# Editing a minibinder against Rrp5

The target is a bacterial sequence annotated as rRNA biogenesis protein Rrp5, possibly a single domain of it. Its binding site is largely helical, with nonpolar patches bordered by charged side chains. A 72-residue minibinder meets it with two helices.

Target sequence: MGSELLKIAEGFSIVAEGLRGLAKAEGDSKTAEKDTGRTQKVQPEAQQEQPATLEGVRALMAQKTQEGKSKEVKELLQKFGAAKLSAVNPEDYPALIQEAQVL

Starting binder: QKKKEEEEDIIFIIEIFIEFLEDLKKKLIKLLKKVIAKGSKKKIKQIKKIIKAILDNMKTLKKVLKKLKKEQ

Co-folded model of the target and the binder:
């Protein structure tokens, strides 16, 4: 069991490094300036509105699970009548996101 | 009883990660299609490597998941 967990952790590291490399290449080839709106276009980092799509909800739940809040995530899903994220009614996604963000 | 709860918690965590990686893979495949249309060969190779790493990681996650569910 432990060796598989280490393989999983290594796999996440490889994915993260690949994504960083891709982002660096985007920055280099994009002199068209992704002007981060320096000051303005970009609201405080907390602001990236989370899309109320299944993919957005999954990303938020994975983030909270990685932060060590898996129990809270599990309880939140159970509150919406779901043992798994895929079982949550899409109409509930906005409420689920709001509650998950404050975990 | 306690061991069973710990395995269920691990299963829950693994399923969350698998679903996240599936969504990430889908996004990278969409990006790959755009990059292929632009002909950016370096980025094509970079994106394909990331997708392969995702697939390998998901394979390990699914292996652990099957093992834990079989023990229940």
């Amino acid at each position: 069991m432990g060796s598989e967990l280490l393989k999983i952790a290594e796999g996440f590291s490889i994915v993260a490094e690949g994504l960083r490399g891709l982002a660096k290449a985007e920055g280099d080839s994009k002199t068209a300036e992704k002007d981060t709106g320096r000051t303005q276009k970009v609201q405080p980092e907390a602001q990236q509105e989370q899309p109320a799509t299944l993919e957005g909800v999954r990303a938020l739940m994975a983030q909270k699970t990685q932060e060590g809040k898996s129990k809270e995530v599990k309880e939140l899903l159970q509150k919406f009548g779901a043992a798994k994220l895929s079982a949550v009614n899409p109409e509930d996604y906005p409420a689920l996101i709001q509650e998950a963000q404050v975990l | 009883q306690k061991k069973k709860e710990e395995e269920e918690d691990i299963i829950f965590i693994i399923e969350i990660f698998i679903e996240f990686l599936e969504d990430l893979k889908k996004k990278l495949i969409k990006l790959l299609k755009k990059v292929i249309a632009k002909g950016s060969k370096k980025k094509i190779k970079q994106i394909k490597k990331i997708i392969k790493a995702i697939l390998d990681n998901m394979k390990t996650l699914k292996k652990v998941l099957k093992k834990l569910k079989k023990e229940q």

All structures and outcomes here are model predictions, and none has been checked by experiment. Every edit is in the binder, and each mutant is compared with the parent, the best design up to that point.

## Phe20→Tyr

Q: What does adding a hydroxyl to this first-helix ring do?

A: Predicted binding is about the same, so the parent stays. Either ring rests on target Ala59 and Ala62, and the hydroxyl finds no new partner.

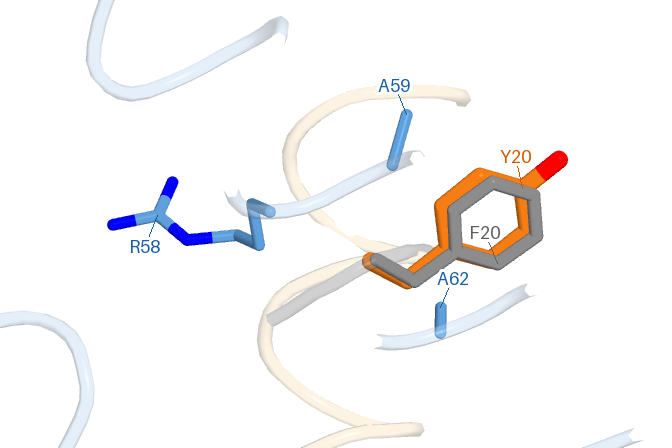
Phe20→Tyr beside target Arg58, Ala59 and Ala62, with the old side chain gray, the new one orange and target residues blue. Throughout, dashed lines are the polar contacts of just the one model drawn; a bond that most other predictions lack is treated as absent in the text.

## Phe17→Met/Glu19→Met/Ala53→His/Asn57→Val

Q: How do these edits across both helices fare?

A: Predicted affinity falls, and the parent stays. The mutant cannot be placed reliably on the target, so its contacts are unknown. Removing Glu19's salt bridge to target Arg58 may contribute, but no edit is isolated.

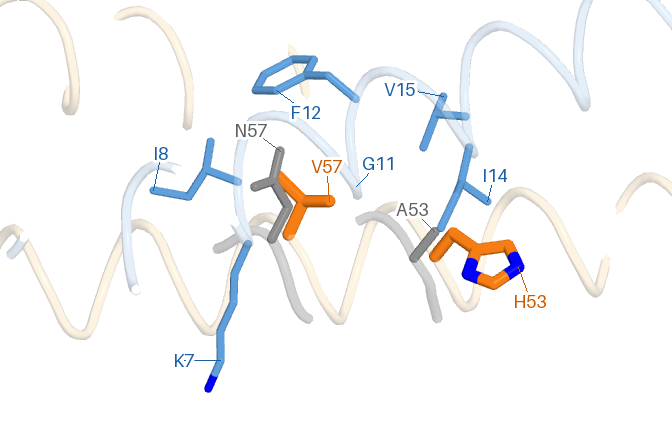
Asn57→Val and Ala53→His near target Gly11, Phe12 and Ile14.

## Phe17→Asn/Phe20→Tyr/Lys43→Val/Asn57→Leu

Q: What follows from this reshuffling of polar and nonpolar groups?

A: The mutant is expected to be a stronger binder and becomes the parent. Asn17 keeps contact with target Phe12 and hydrogen-bonds to target Thr65 and Gln66, which phenylalanine's ring cannot do. Tyr20 adds target Arg58, Leu57 adds target Ile8, and position 43 trades a salt bridge with target Glu26 for packing on Ala25. The credit cannot be divided.

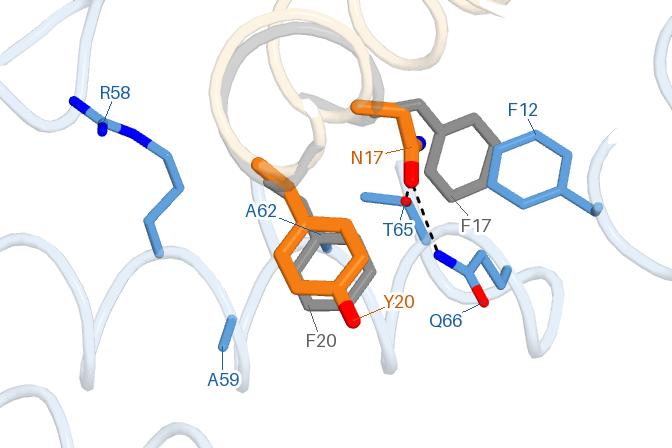
Phe17→Asn and Phe20→Tyr with target Phe12, Arg58, Ala62, Thr65 and Gln66.

## Ile13→Ala

Q: What happens when this first-helix side chain shrinks?

A: Predicted affinity rises, and Ala13 is carried forward. It still touches target Thr65 but no longer Ser70. A small, helix-favoring residue may fit these polar neighbors better than branched isoleucine.

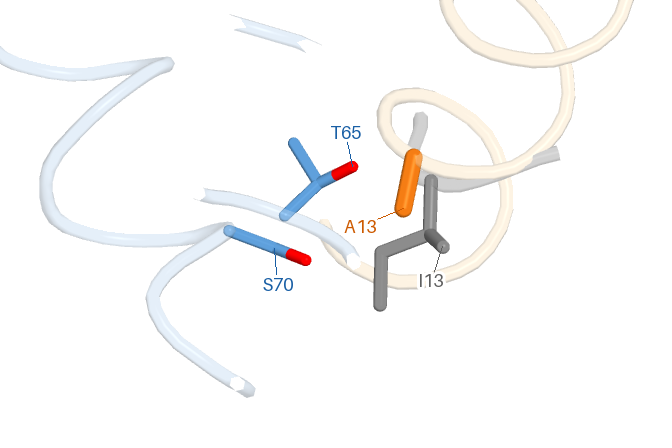
Ile13→Ala beside target Thr65 and Ser70.

## Ala53→Asn/Leu57→Ala

Q: How does this second-helix pair perform?

A: Predicted binding is weaker, so both edits are dropped. Asn53 settles against target Ile14, which alanine only grazed, but Ala57 loses leucine's hold on target Ile8, Gly11 and Phe12. That vacated patch is a plausible cause.

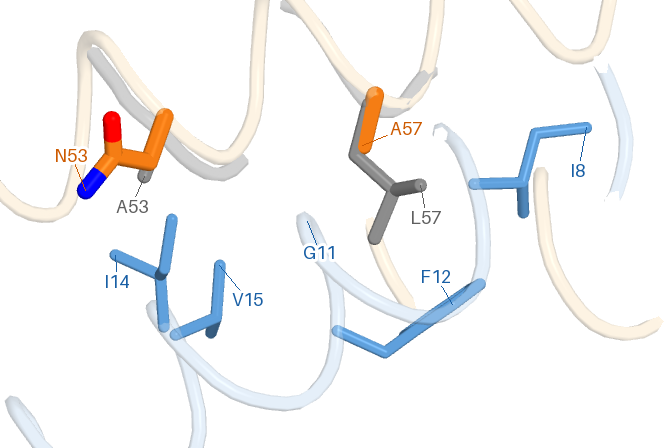
Leu57→Ala and Ala53→Asn near target Ile8, Gly11, Phe12 and Ile14.

## Asp9→Leu/Leu57→Gln

Q: What if one position gains a leucine and another loses one?

A: Predicted binding is stronger, making this mutant the parent. In the first helix, Leu9 gives up aspartate's salt bridge to target Lys74 and lies against target Ser70, Lys71 and Lys74; lysine's carbon stem can offer nonpolar surface. Gln57 still covers target Gly11 and Phe12, and replaces packing on Ile8 with a hydrogen bond to its backbone.

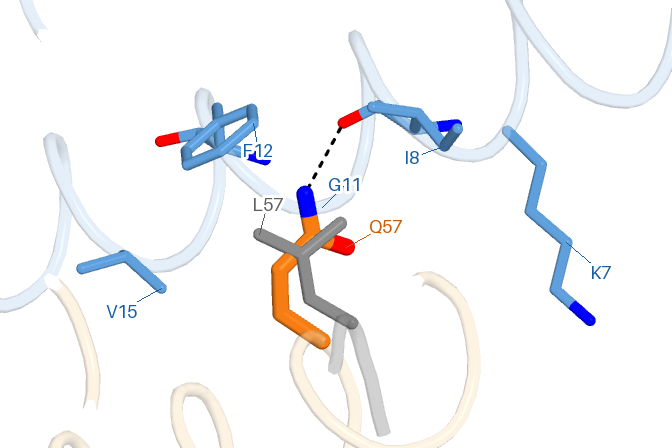
Leu57→Gln with target Ile8, Gly11 and Phe12.

## Gln57→Asn

Q: Does the length of this amide side chain matter?

A: Predicted affinity falls, and Gln57 stays. Asparagine still touches target Gly11 and Phe12 but, one carbon shorter, apparently cannot reach the Ile8 backbone. Binder Gln46 also loses its hydrogen bond to the target's Gly18 backbone.

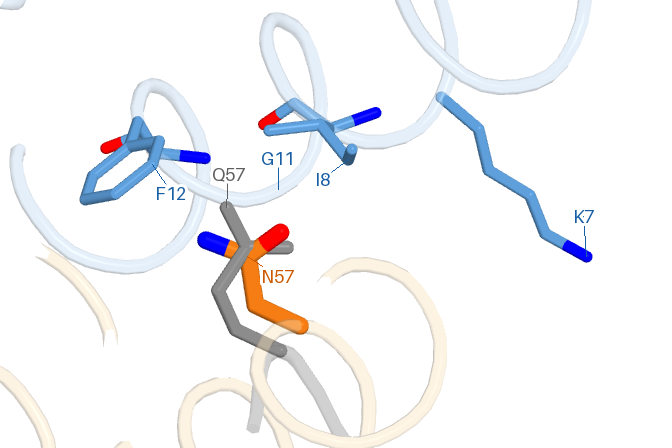
Gln57→Asn beside target Ile8, Gly11 and Phe12.

## Asn17→Lys

Q: How does a long, charged side chain do here?

A: The mutant is expected to be a much weaker binder and is discarded. Lysine keeps the hydrogen bond to target Thr65 but loses the one to Gln66, along with packing on Ala62. Placing a charge beside target Phe12 may add to the cost.

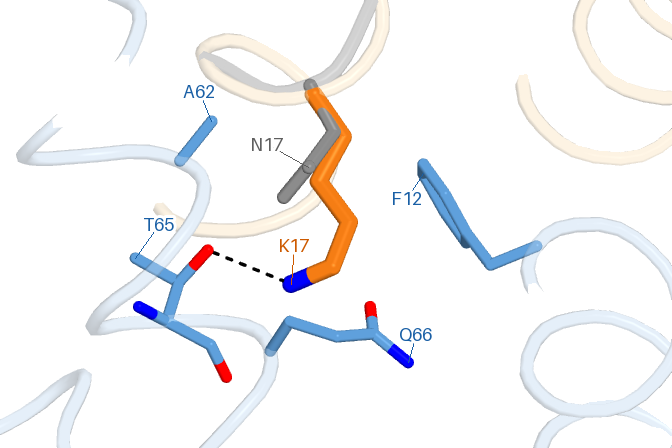
Asn17→Lys among target Phe12, Ala62, Thr65 and Gln66.

## Leu9→Lys

Q: What does a positive charge do at position 9?

A: Predicted binding is weaker, so Leu9 remains. Lysine touches only target Lys71, losing Ser70 and Lys74. Repulsion from those target lysines is a likely reason.

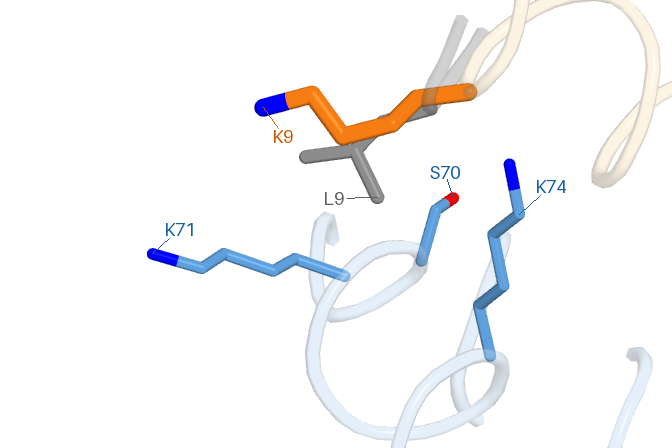
Leu9→Lys near target Ser70, Lys71 and Lys74.

## Glu8→Lys/Leu61→Arg

Q: What comes of adding a basic residue to each helix?

A: Predicted affinity falls sharply, and the parent stays. Position 8 only brushes target Lys74 either way. Arg61 keeps leucine's contact with target Ile8, adds Phe12 and hydrogen-bonds to the Ile8 backbone, while binder Gln57 loses its own bond there. Arginine may crowd this nonpolar patch, though the charge reversal could also matter.

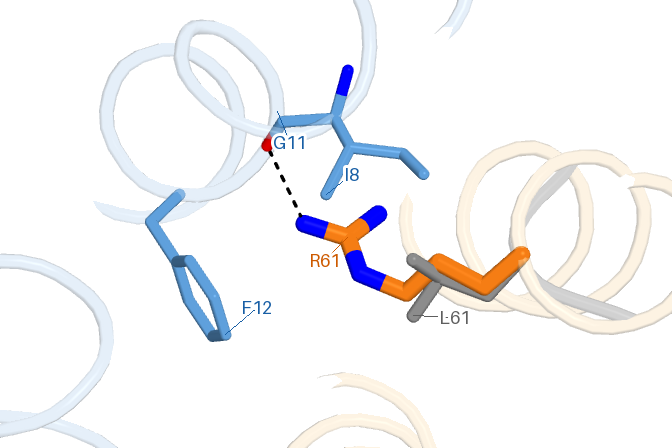
Leu61→Arg with target Ile8, Gly11 and Phe12.

## Leu9→Ala/Glu19→Arg

Q: How does this first-helix pair fare?

A: Predicted binding is far weaker, and neither edit is kept. No dependable bound arrangement emerges. Alanine offers target Lys71 and Lys74 less surface, and Arg19 would face target Arg58 with a like charge instead of a salt bridge; either could be responsible.

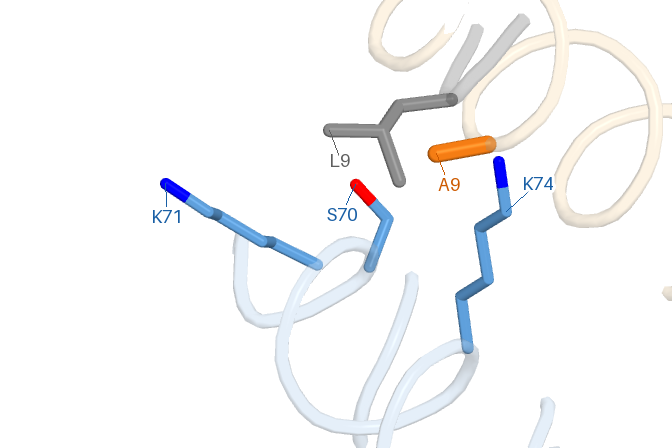
Leu9→Ala near target Ser70, Lys71 and Lys74.

## Leu61→Phe

Q: What does an aromatic ring do at position 61?

A: Predicted affinity drops steeply, so Leu61 stays. The ring touches target Phe12 as well as Ile8, but binder Leu21, Val43 and Gln46 lose packing on target Phe12, Ala25 and Gly21, respectively. Its bulk may unseat the binder elsewhere.

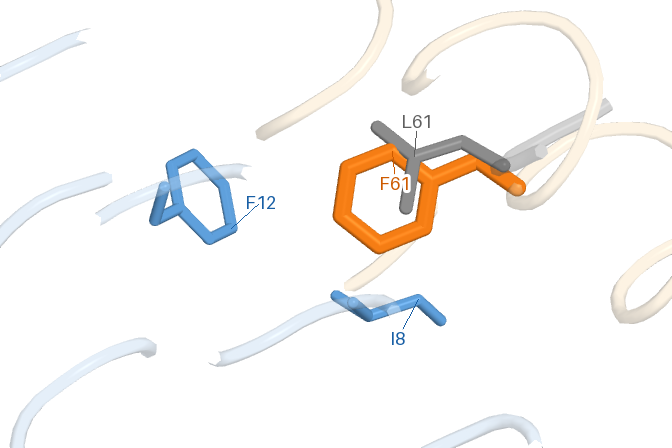
Leu61→Phe against target Ile8 and Phe12.

## Lys27→Tyr

Q: What is the effect of replacing this first-helix charge?

A: Predicted affinity is essentially unchanged, and the parent stays. Lysine's salt bridge to target Glu55 disappears and tyrosine makes no lasting contact, suggesting that this bridge contributes little.

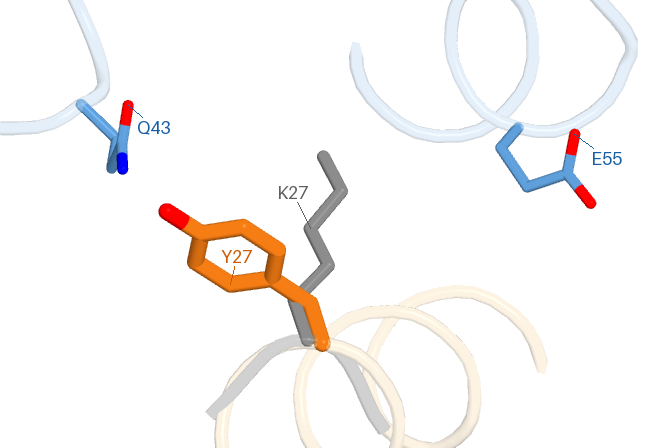
Lys27→Tyr near target Gln43 and Glu55.

## Leu31→Lys/Ile50→Thr

Q: How does making two nonpolar positions polar turn out?

A: The mutant is expected to be a stronger binder and becomes the parent. Leu31 scarcely reached target Leu22 and Glu26, whereas Lys31 packs on the first and forms a salt bridge with the second. In the second helix, Thr50 leaves target Leu22, stays against Gly18 and Leu19, and hydrogen-bonds to the Gly18 backbone. Either edit, or both, may supply the gain.

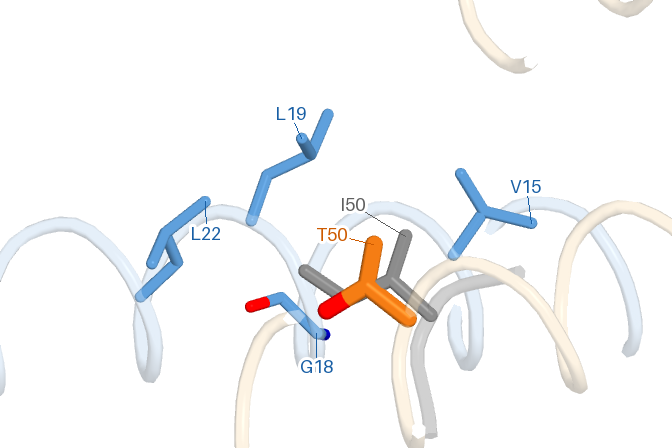
Ile50→Thr beside target Gly18, Leu19 and Leu22.

## Asp23→Tyr

Q: This first-helix acid lies near target Glu55 and Arg58; what does tyrosine do instead?

A: Predicted binding is much weaker, and Asp23 remains. Tyrosine touches both residues and removes the like-charge pairing with Glu55, but forfeits the salt bridge to Arg58. Binder Glu19 also stops packing on that arginine. The attraction seems to outweigh the repulsion.

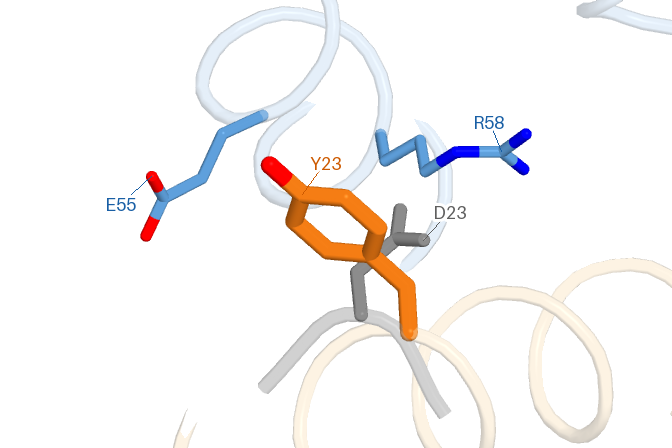
Asp23→Tyr with target Glu55 and Arg58.

## Lys52→Arg/Gln57→Leu

Q: What happens when leucine returns alongside a swap of basic residues?

A: Predicted affinity falls, so the parent stays. Position 52 has no stable target contact in either form. Leu57 packs on target Ile8, Gly11 and Phe12 but cannot make glutamine's backbone hydrogen bond, which is the likelier cause.

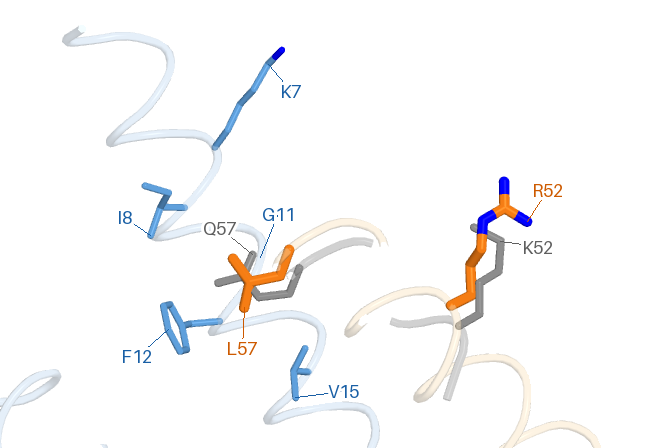
Gln57→Leu and Lys52→Arg near target Ile8, Gly11 and Phe12.

## Ile54→Thr

Q: How does a smaller, polar residue do at this second-helix position?

A: Predicted binding holds about level, and Ile54 is retained. Threonine only skims target Val15, where isoleucine packed, so that contact appears to matter little.

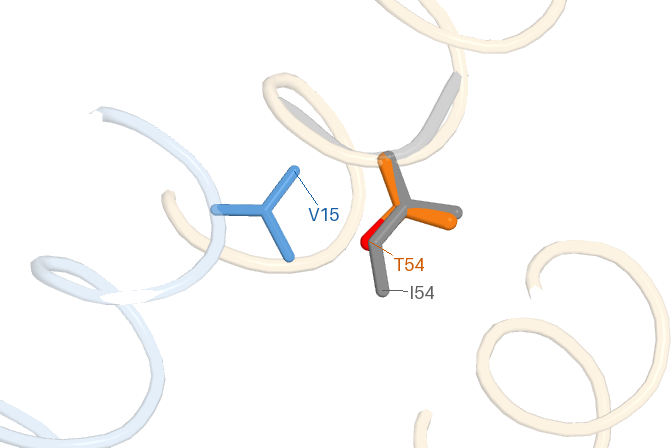
Ile54→Thr beside target Val15.

## What this target wants from a binder

The best design is the Leu31→Lys/Ile50→Thr mutant, which also carries Asp9→Leu/Ile13→Ala/Phe17→Asn/Phe20→Tyr/Lys43→Val/Asn57→Gln. Its interface is modelled with confidence, and it is expected to be a much stronger binder than the starting design.

Final binder: QKKKEEEELIIFAIEINIEYLEDLKKKLIKKLKKVIAKGSKKVIKQIKKTIKAILDQMKTLKKVLKKLKKEQ

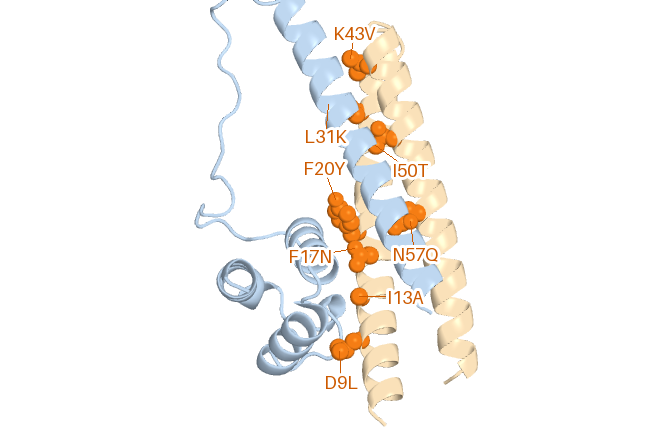
The final complex, with the target pale blue, the binder pale orange and side chains that differ from the start as orange spheres.

On the binder's first helix, the predictions favor leucine at 9 against target Lys71 and Lys74, a small residue at 13, and asparagine at 17 to bond with target Thr65 and Gln66. They also favor acids at 19 and 23 around target Arg58, with clearer evidence for 23. Either phenylalanine or tyrosine serves at 20. Binder Phe12, never varied, packs on target Val73, Lys74 and Leu77.

On the second helix, they favor glutamine at 57, long enough to reach the target's Ile8 backbone, and leucine at 61 against that residue. Thr50 at the target's Gly18 backbone and first-helix Lys31 at target Glu26 are favored as a pair.

The predictions argue against lysine at 9 or 17, a shorter amide at 57, extra bulk at 61 and replacing the acid at 23 with tyrosine. Positions 27 and 54 appear more tolerant.